# Mutations in a nanobody designed against a SnoaL-like domain-containing protein

The target was a SnoaL-like domain-containing protein.

Target sequence: MGTILKENAVSFLQLVASGNVREAYQRYAGPNFRHHNPFFRGDAHSLMLAMEENAAKNPHKILEVKRAIEEGNIVAVHSHVKQNQEDLGGAVVHIFRFHNDQIVELWDVGQPIPADSPNENGMF

Starting nanobody, numbered sequentially along the chain: QLQLVESGGGLVQAGGSMRLSCAASGTIRGATVGWHRQAPGKQRELVAKIEGGSTYYDDSVKGRFTISRDNTKNTVYLQMNSLKVEDTAVYYCAAGIFALLWIEYWGQGTQVTVSS

This is the structural model for those sequences.
């Protein structure tokens, strides 16, 4: 089921979603952590600050992990994220690269859940 | 942090037209972008959005309003034609992105008043 890397990846995401962003980074972010989100500078600090500010404005976020896959030092976590209970939210995949059990690289890809979809199987 | 600033609102006669603009302080390429409105005493409602290359319009505005975006100017537009008194509201621009989690940004709103 879970290895230490899968558990660390899920714990990081849960802390961020609950608004404990600095704790998430303090526990799990390695030195020279970089990310690949196209909306921010690629350093850890820029993204951390944005997440903190968003958490203050949206204190009822929900994160539901659907599955996690580990291959070596890479973990992919597939989740349903919502701003609050009433939000349809989005499907997101976070891909973490670990070194010495700390996150050193992050990719994220997400897709909003449409209100209408011809796909009877839903997003999950 | 992305900032959104609406402009183009004001007073217009019923049957008239108006174009709202929403200038973003950074790229909105790949973001879900849209317009919402809130009439006095009512809940904010989605008017139109662009999501993954598709457009959505509320039934009350379909055929009259057109949403578009110019990614080179980081601007979202709402062209409003055949305006009705019931279109009177504060119109808000919104953008959603995935950055670790889902983040929403909202503008301050611009008043649209349609007089009979």

All structures and binding effects described here were predicted by a model, and experiments might show something different.

## I97M and L100H

Together, the CDR3 mutations I97M and L100H were predicted to be harmful, and the starting design remained the current lead. In that design, I97 lay against target F39 and F40, while L100 met target F12, V16 and M51 and hydrogen-bonded through its backbone to target H94 and D108. The mutant could not be placed reliably on the target. A polar histidine may have suited the leucine's hydrophobic surroundings poorly, but either mutation could have been responsible.

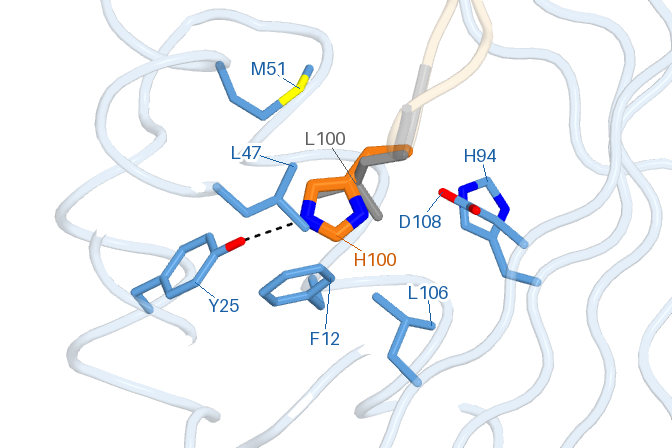
L100H is shown with target F12, Y25, L47, M51, H94, L106 and D108, with the old side chain in gray, the new one in orange and the target residues in blue. Only one of the repeated predictions is pictured each time, with dashes for its possible hydrogen bonds; the text follows the consensus of the predictions, so the two can differ.

## R29A and W102Q

Pairing R29A in CDR1 with W102Q in CDR3 was expected to enhance affinity, and this mutant became the current lead. Binder position 29 only grazed target F39, before and after. Q102 kept the tryptophan's backbone hydrogen bond to target K61 and its contact with Q83, exchanged target P112 for V81, and added a hydrogen bond to the Q83 backbone. Nearby, binder L100 gained target L47, and binder L101 lost target K61. An amide able to bond to the target's main chain offered a plausible explanation, although neither mutation was tested alone.

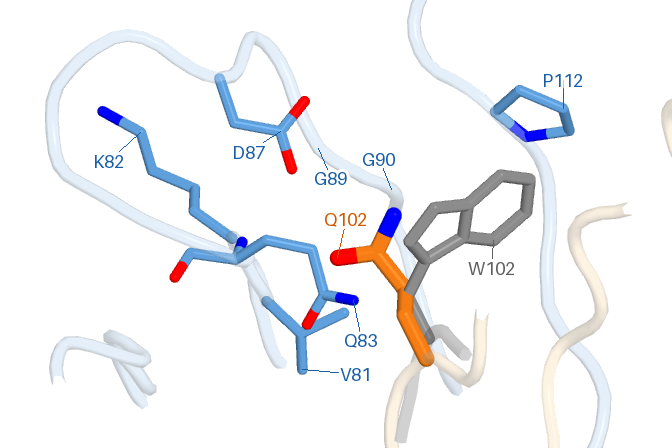
W102Q is shown with target V81, K82, Q83, D87 and P112.

## E104D

The predicted effect of E104D in CDR3 was positive, so it was carried into the current lead. The glutamate had only brushed target N54, N58 and Q83. Aspartate formed side-chain hydrogen bonds with each of them and a backbone hydrogen bond with N54, while binder Q102 gained a bond to the backbone of target K82. Since the charge was unchanged, the shorter side chain probably held its carboxylate in a better position for these target amides.

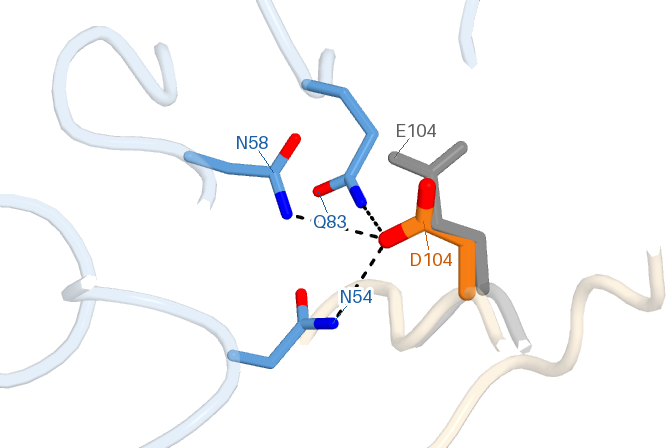
E104D is shown beside target N54, N58 and Q83.

## L100F

L100F was expected to reduce affinity sharply and was not kept. In the current lead, the leucine sat among target F12, Y25, L47 and M51. Phenylalanine preserved the backbone hydrogen bonds and reached target L13, V16, H94, F96 and L106, but lost Y25. Binder L101 also lost target M51, and binder Q102 lost target V81. The ring may have been too bulky to fit without displacing the neighboring loop residues, so touching more of the pocket did not mean fitting it better.

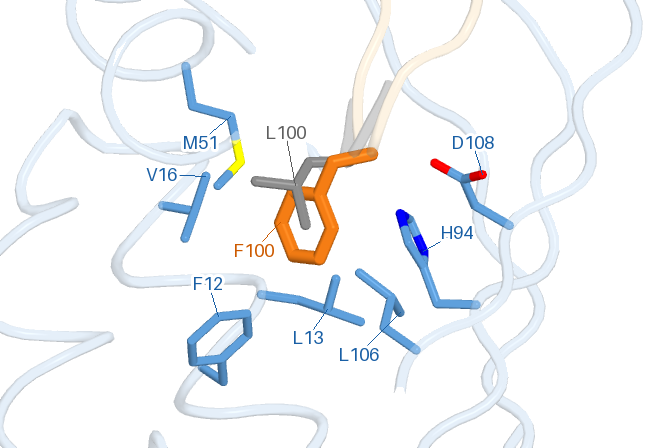
L100F is shown among target F12, L13, V16, M51, H94, L106 and D108.

## A31S and I97V

The mutant carrying A31S and I97V was expected to have reduced affinity, leaving the current lead unchanged. Position 31 in CDR1 stayed marginal to target F39. V97 retained target F39 but no longer reached F40, binder T27 lost its contact with F39, and binder Q102 lost its bonds to target K82 and D87. Thinner coverage of the target's phenylalanines was a likely cause, though a contribution from A31S could not be excluded.

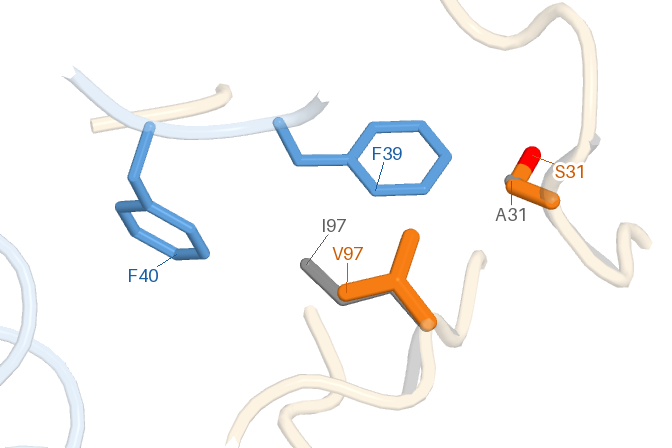
I97V and A31S are shown with target F39 and F40.

## I97F and L100M

Combining I97F with L100M was predicted to be very harmful, and both were discarded. Despite its size, F97 contacted target F39 without reaching F40. M100 kept the backbone hydrogen bonds and most of the leucine's neighbors, but traded target Y25 for L106. Both replacements were hydrophobic, which suggested that shape mattered at one or both positions.

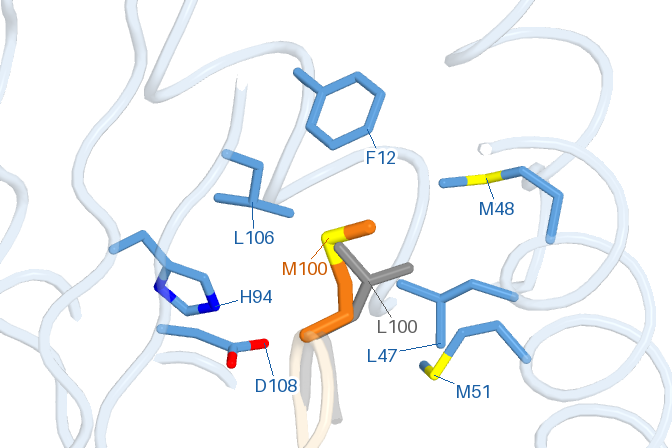
L100M is shown among target F12, L47, M48, M51, H94, L106 and D108.

## Y105F

Y105F, at the end of CDR3, was expected to hurt, so the tyrosine stayed. Either ring made only glancing contact with target F40, and the one interaction lost was the bond from binder Q102 to the backbone of target K82. The contacts did not clearly explain why the hydroxyl mattered.

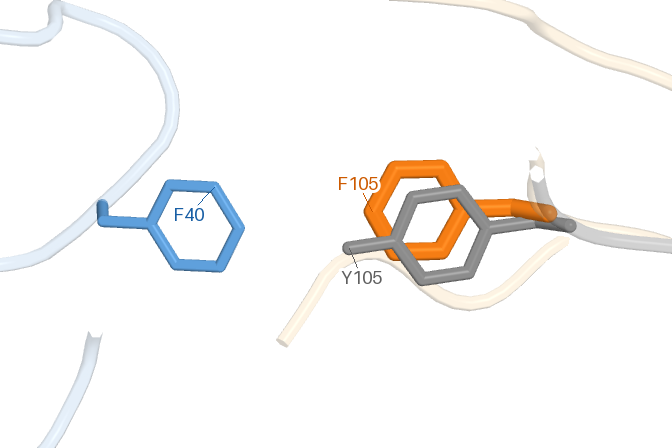
Y105F is shown beside target F40.

## I97Q

For I97Q, the predicted effect was strongly negative, and the current lead was retained. The isoleucine had rested on target F39 and F40, whereas the mutant had no dependable binding arrangement from which to read contacts. A polar amide was presumably a poor substitute for a branched hydrocarbon against these aromatic rings.

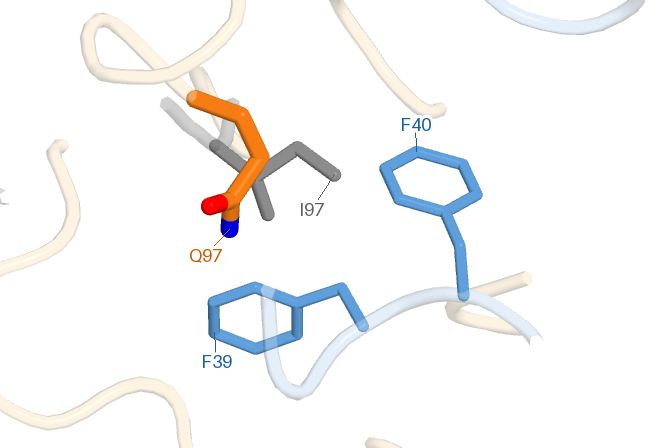
I97Q is shown with target F39 and F40.

## F98N

F98N in CDR3 was expected to hurt considerably and was rejected. The phenylalanine had spanned target V81, G90, V92, G110, Q111 and P112. Asparagine kept only the G110 contact and the backbone hydrogen bond to target N37, while binder Q102 lost its bonds to target K82, Q83 and D87. Glycines leave the main chain exposed for a flat ring to lie on, and a small polar side chain probably could not cover that surface.

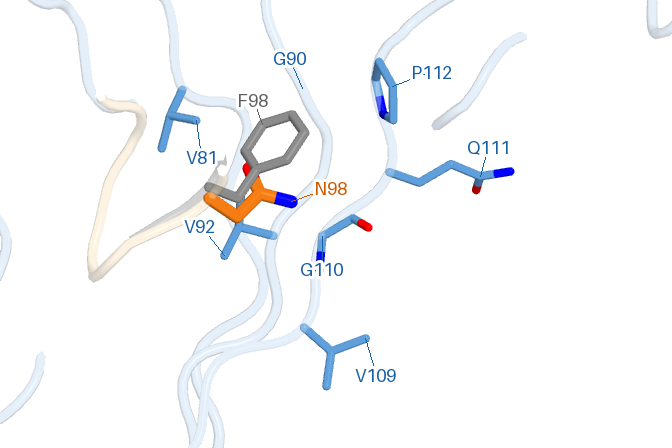
F98N is shown with target V81, G90, V92, G110, Q111 and P112.

## I103Y

A large reduction in affinity was expected from I103Y in CDR3, and it was not adopted. The isoleucine had touched target F40, A50, M51 and N54, of which tyrosine retained only M51 and N54. Elsewhere, binder Q1, L100 and L101 lost target A50, Y25 and M51, respectively, although binder Q102 gained target G89. These scattered losses suggested that the larger ring changed how the nanobody sat against the target's helices.

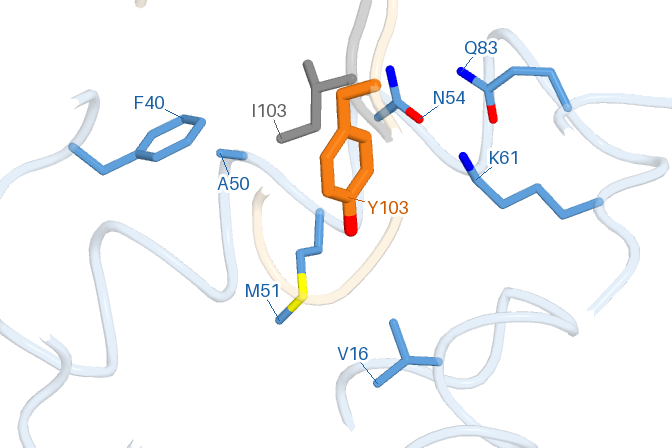
I103Y is shown among target V16, F40, A50, M51, N54, K61 and Q83.

## L100N

L100N was predicted to be highly harmful, and leucine was kept. The leucine had occupied the pocket lined by target F12, Y25, L47 and M51, but the mutant's position on the target was uncertain. Asparagine is close to leucine in size, so the likely penalty came from bringing a polar group into a hydrophobic site.

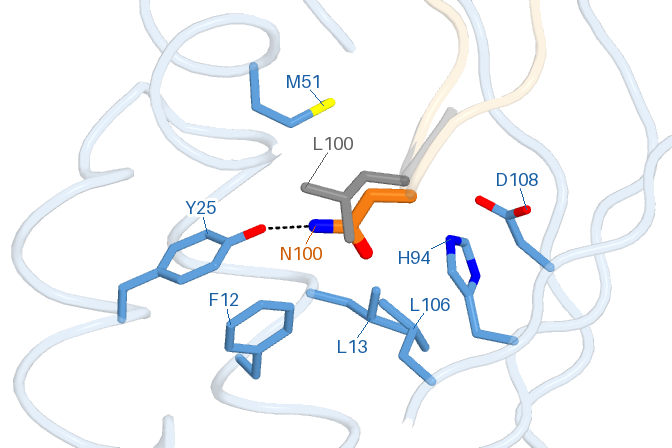
L100N is shown among target F12, L13, Y25, M51, H94, L106 and D108.

## I97V and Q102N

I97V together with Q102N had a negative predicted effect, and neither was carried forward. Valine again lost target F40. N102 still contacted target V81 and Q83 and bonded to K61 and D87. However, it lost its contact with target K82 and the side-chain bonds to the K82 and Q83 main chain, bonding to Q83 through its own backbone instead. Shorter reach at either position could have accounted for the result.

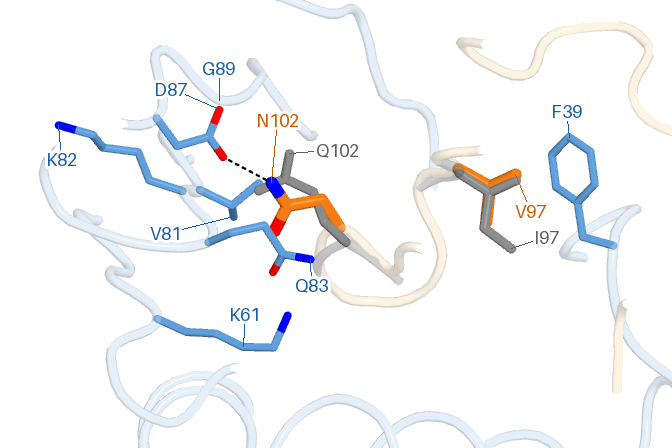
Q102N and I97V are shown with target F39, K61, V81, K82, Q83 and D87.

## T32P

In CDR1, T32P was expected to reduce affinity greatly and was set aside. Proline turned a marginal approach to target P112 into a firm contact and binder L100 gained target L106, while binder Q102 lost its bond to target K82. These changes did not account for so large an effect. Proline restricts the backbone and removes an amide hydrogen, so it may have strained the nanobody itself.

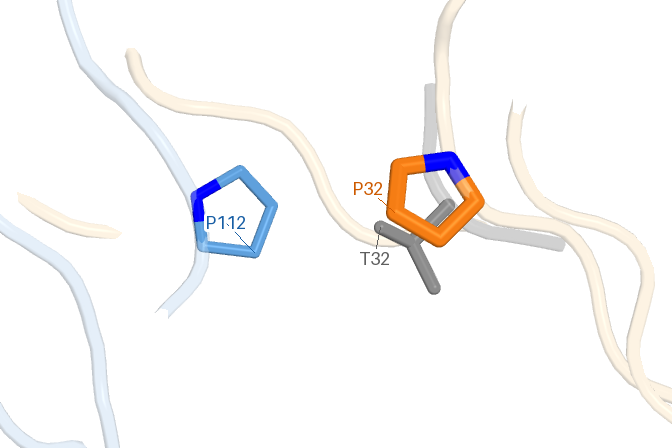
T32P is shown beside target P112.

## L100I and L101M

The adjacent mutations L100I and L101M were expected to hurt, and the current lead stood. I100 kept its backbone hydrogen bonds and gained target V16 and L106, but lost Y25. M101 retained target A17 and M51 and exchanged V16 for K61 and V81. Binder Q102 lost its bonds to target K82 and D87, and binder D104 lost its backbone bond to target N54. One or both new shapes may have shifted the loop at the expense of its polar interactions.

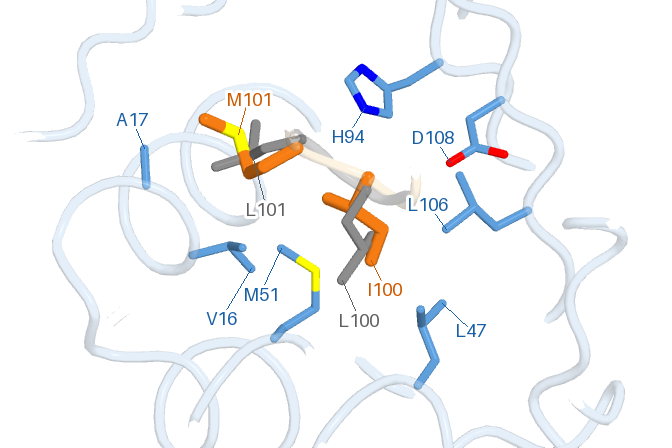
L100I and L101M are shown with target V16, A17, L47, M51, H94, L106 and D108.

## A31H and L100W

The predicted effect of A31H with L100W was strongly negative, so both were dropped. H31 made closer contact with target F39 than alanine had. W100 reached target F33, H35 and L106 but gave up Y25 and M51, and binder Q102 lost target V81 along with its bonds to the K82 and Q83 backbone. The resemblance to L100F pointed to an oversized ring, although the effect of A31H was not isolated.

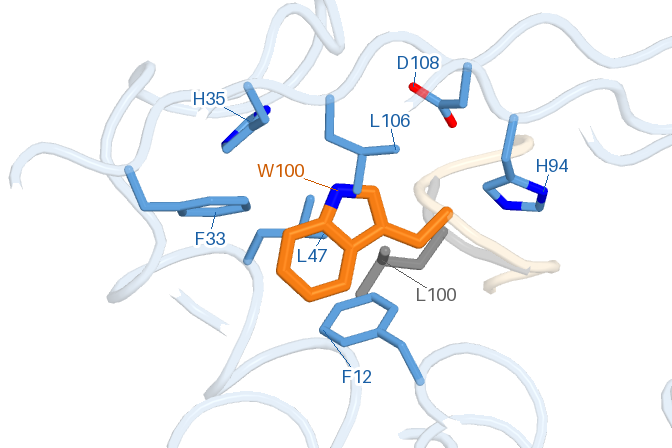
L100W is shown among target F12, F33, H35, L47, H94, L106 and D108.

## G96L

G96L in CDR3 was predicted to be helpful and joined the current lead. Glycine had made no persistent contact with the target, whereas leucine lay against target Q83. In exchange, binder F98 lost target V92, and binder Q102 lost its bonds to the backbone of target K82 and Q83. Leucine may have filled unused space or steadied the loop. The outcome also suggested that losing the K82 bond was not enough to explain the earlier setbacks.

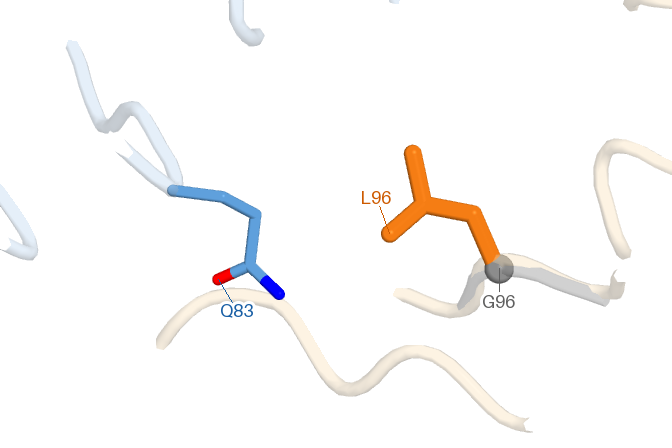
G96L is shown beside target Q83.

## F98N in the G96L background

Repeated on the current lead, F98N was again expected to reduce affinity, though less severely, and was not kept. Asparagine preserved the backbone hydrogen bond to target N37 and the contact with G110, but lost target G90, Q111 and P112. Binder L101 gained target V81, which apparently did not make up for the missing ring.

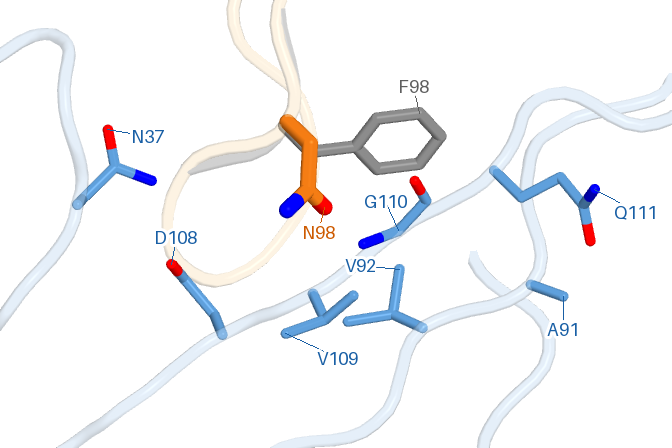
F98N is shown with target N37, A91, V92, D108, V109, G110 and Q111.

## T27S and F98S

T27S with F98S was predicted to be very harmful, and the current lead was unchanged. In CDR1, S27 only skimmed target F39, against which the threonine had rested. S98 kept the backbone hydrogen bond to target N37 but none of the ring's contacts. This agreed with both F98N mutants in suggesting a need for a broad nonpolar side chain, although T27S may have added to the loss.

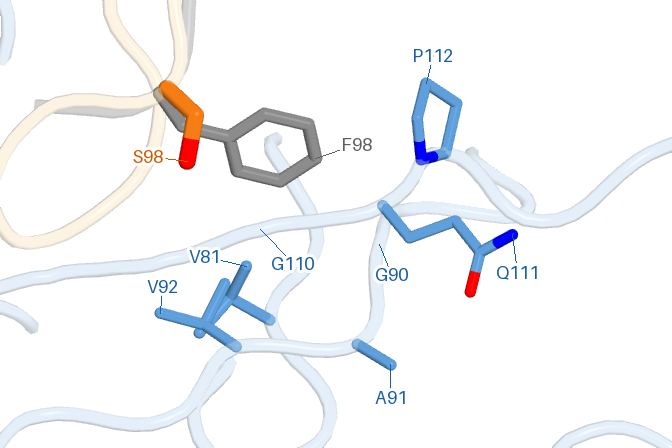
F98S is shown with target V81, G90, V92, G110, Q111 and P112.

## The design carrying R29A, G96L, W102Q and E104D

The best design overall combined R29A, G96L, W102Q and E104D. It was predicted to be a large improvement on the starting nanobody, and its interface was modelled with confidence.

Final sequence: QLQLVESGGGLVQAGGSMRLSCAASGTIAGATVGWHRQAPGKQRELVAKIEGGSTYYDDSVKGRFTISRDNTKNTVYLQMNSLKVEDTAVYYCAALIFALLQIDYWGQGTQVTVSS

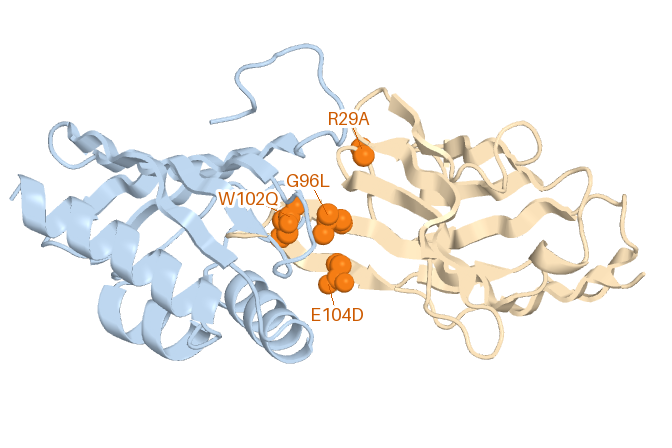
The final complex is shown with the target in pale blue, the binder in pale orange and the side chains that differ from the start as orange spheres.

## What the predictions favored

The predictions favored an interface carried by CDR3, centered on closely fitting hydrophobic side chains. At binder position 100, they preferred leucine in the pocket of target F12, V16, Y25, L47 and M51, with its backbone bonded to target H94 and D108. They preferred isoleucine at 97 across target F39 and F40, phenylalanine at 98 over target G90 and G110 to P112, and isoleucine at 103 against target F40, A50, M51 and N54. Binder A99 and L101 extended this surface, but neither was varied alone.

Around that center, the predictions favored leucine at binder position 96 against target Q83, and a short carboxylate at 104 for the amides of target N54, N58 and Q83. Glutamine at 102 was also favored, although its benefit was not separated from that of R29A.

The predictions disfavored polar replacements at binder positions 97, 98 and 100, aromatic rings at 100 and 103, proline at 32 and removal of the hydroxyl at 105. Added bulk was expected to help at position 96, which had no side chain, and to hurt where an aliphatic residue already fitted the target.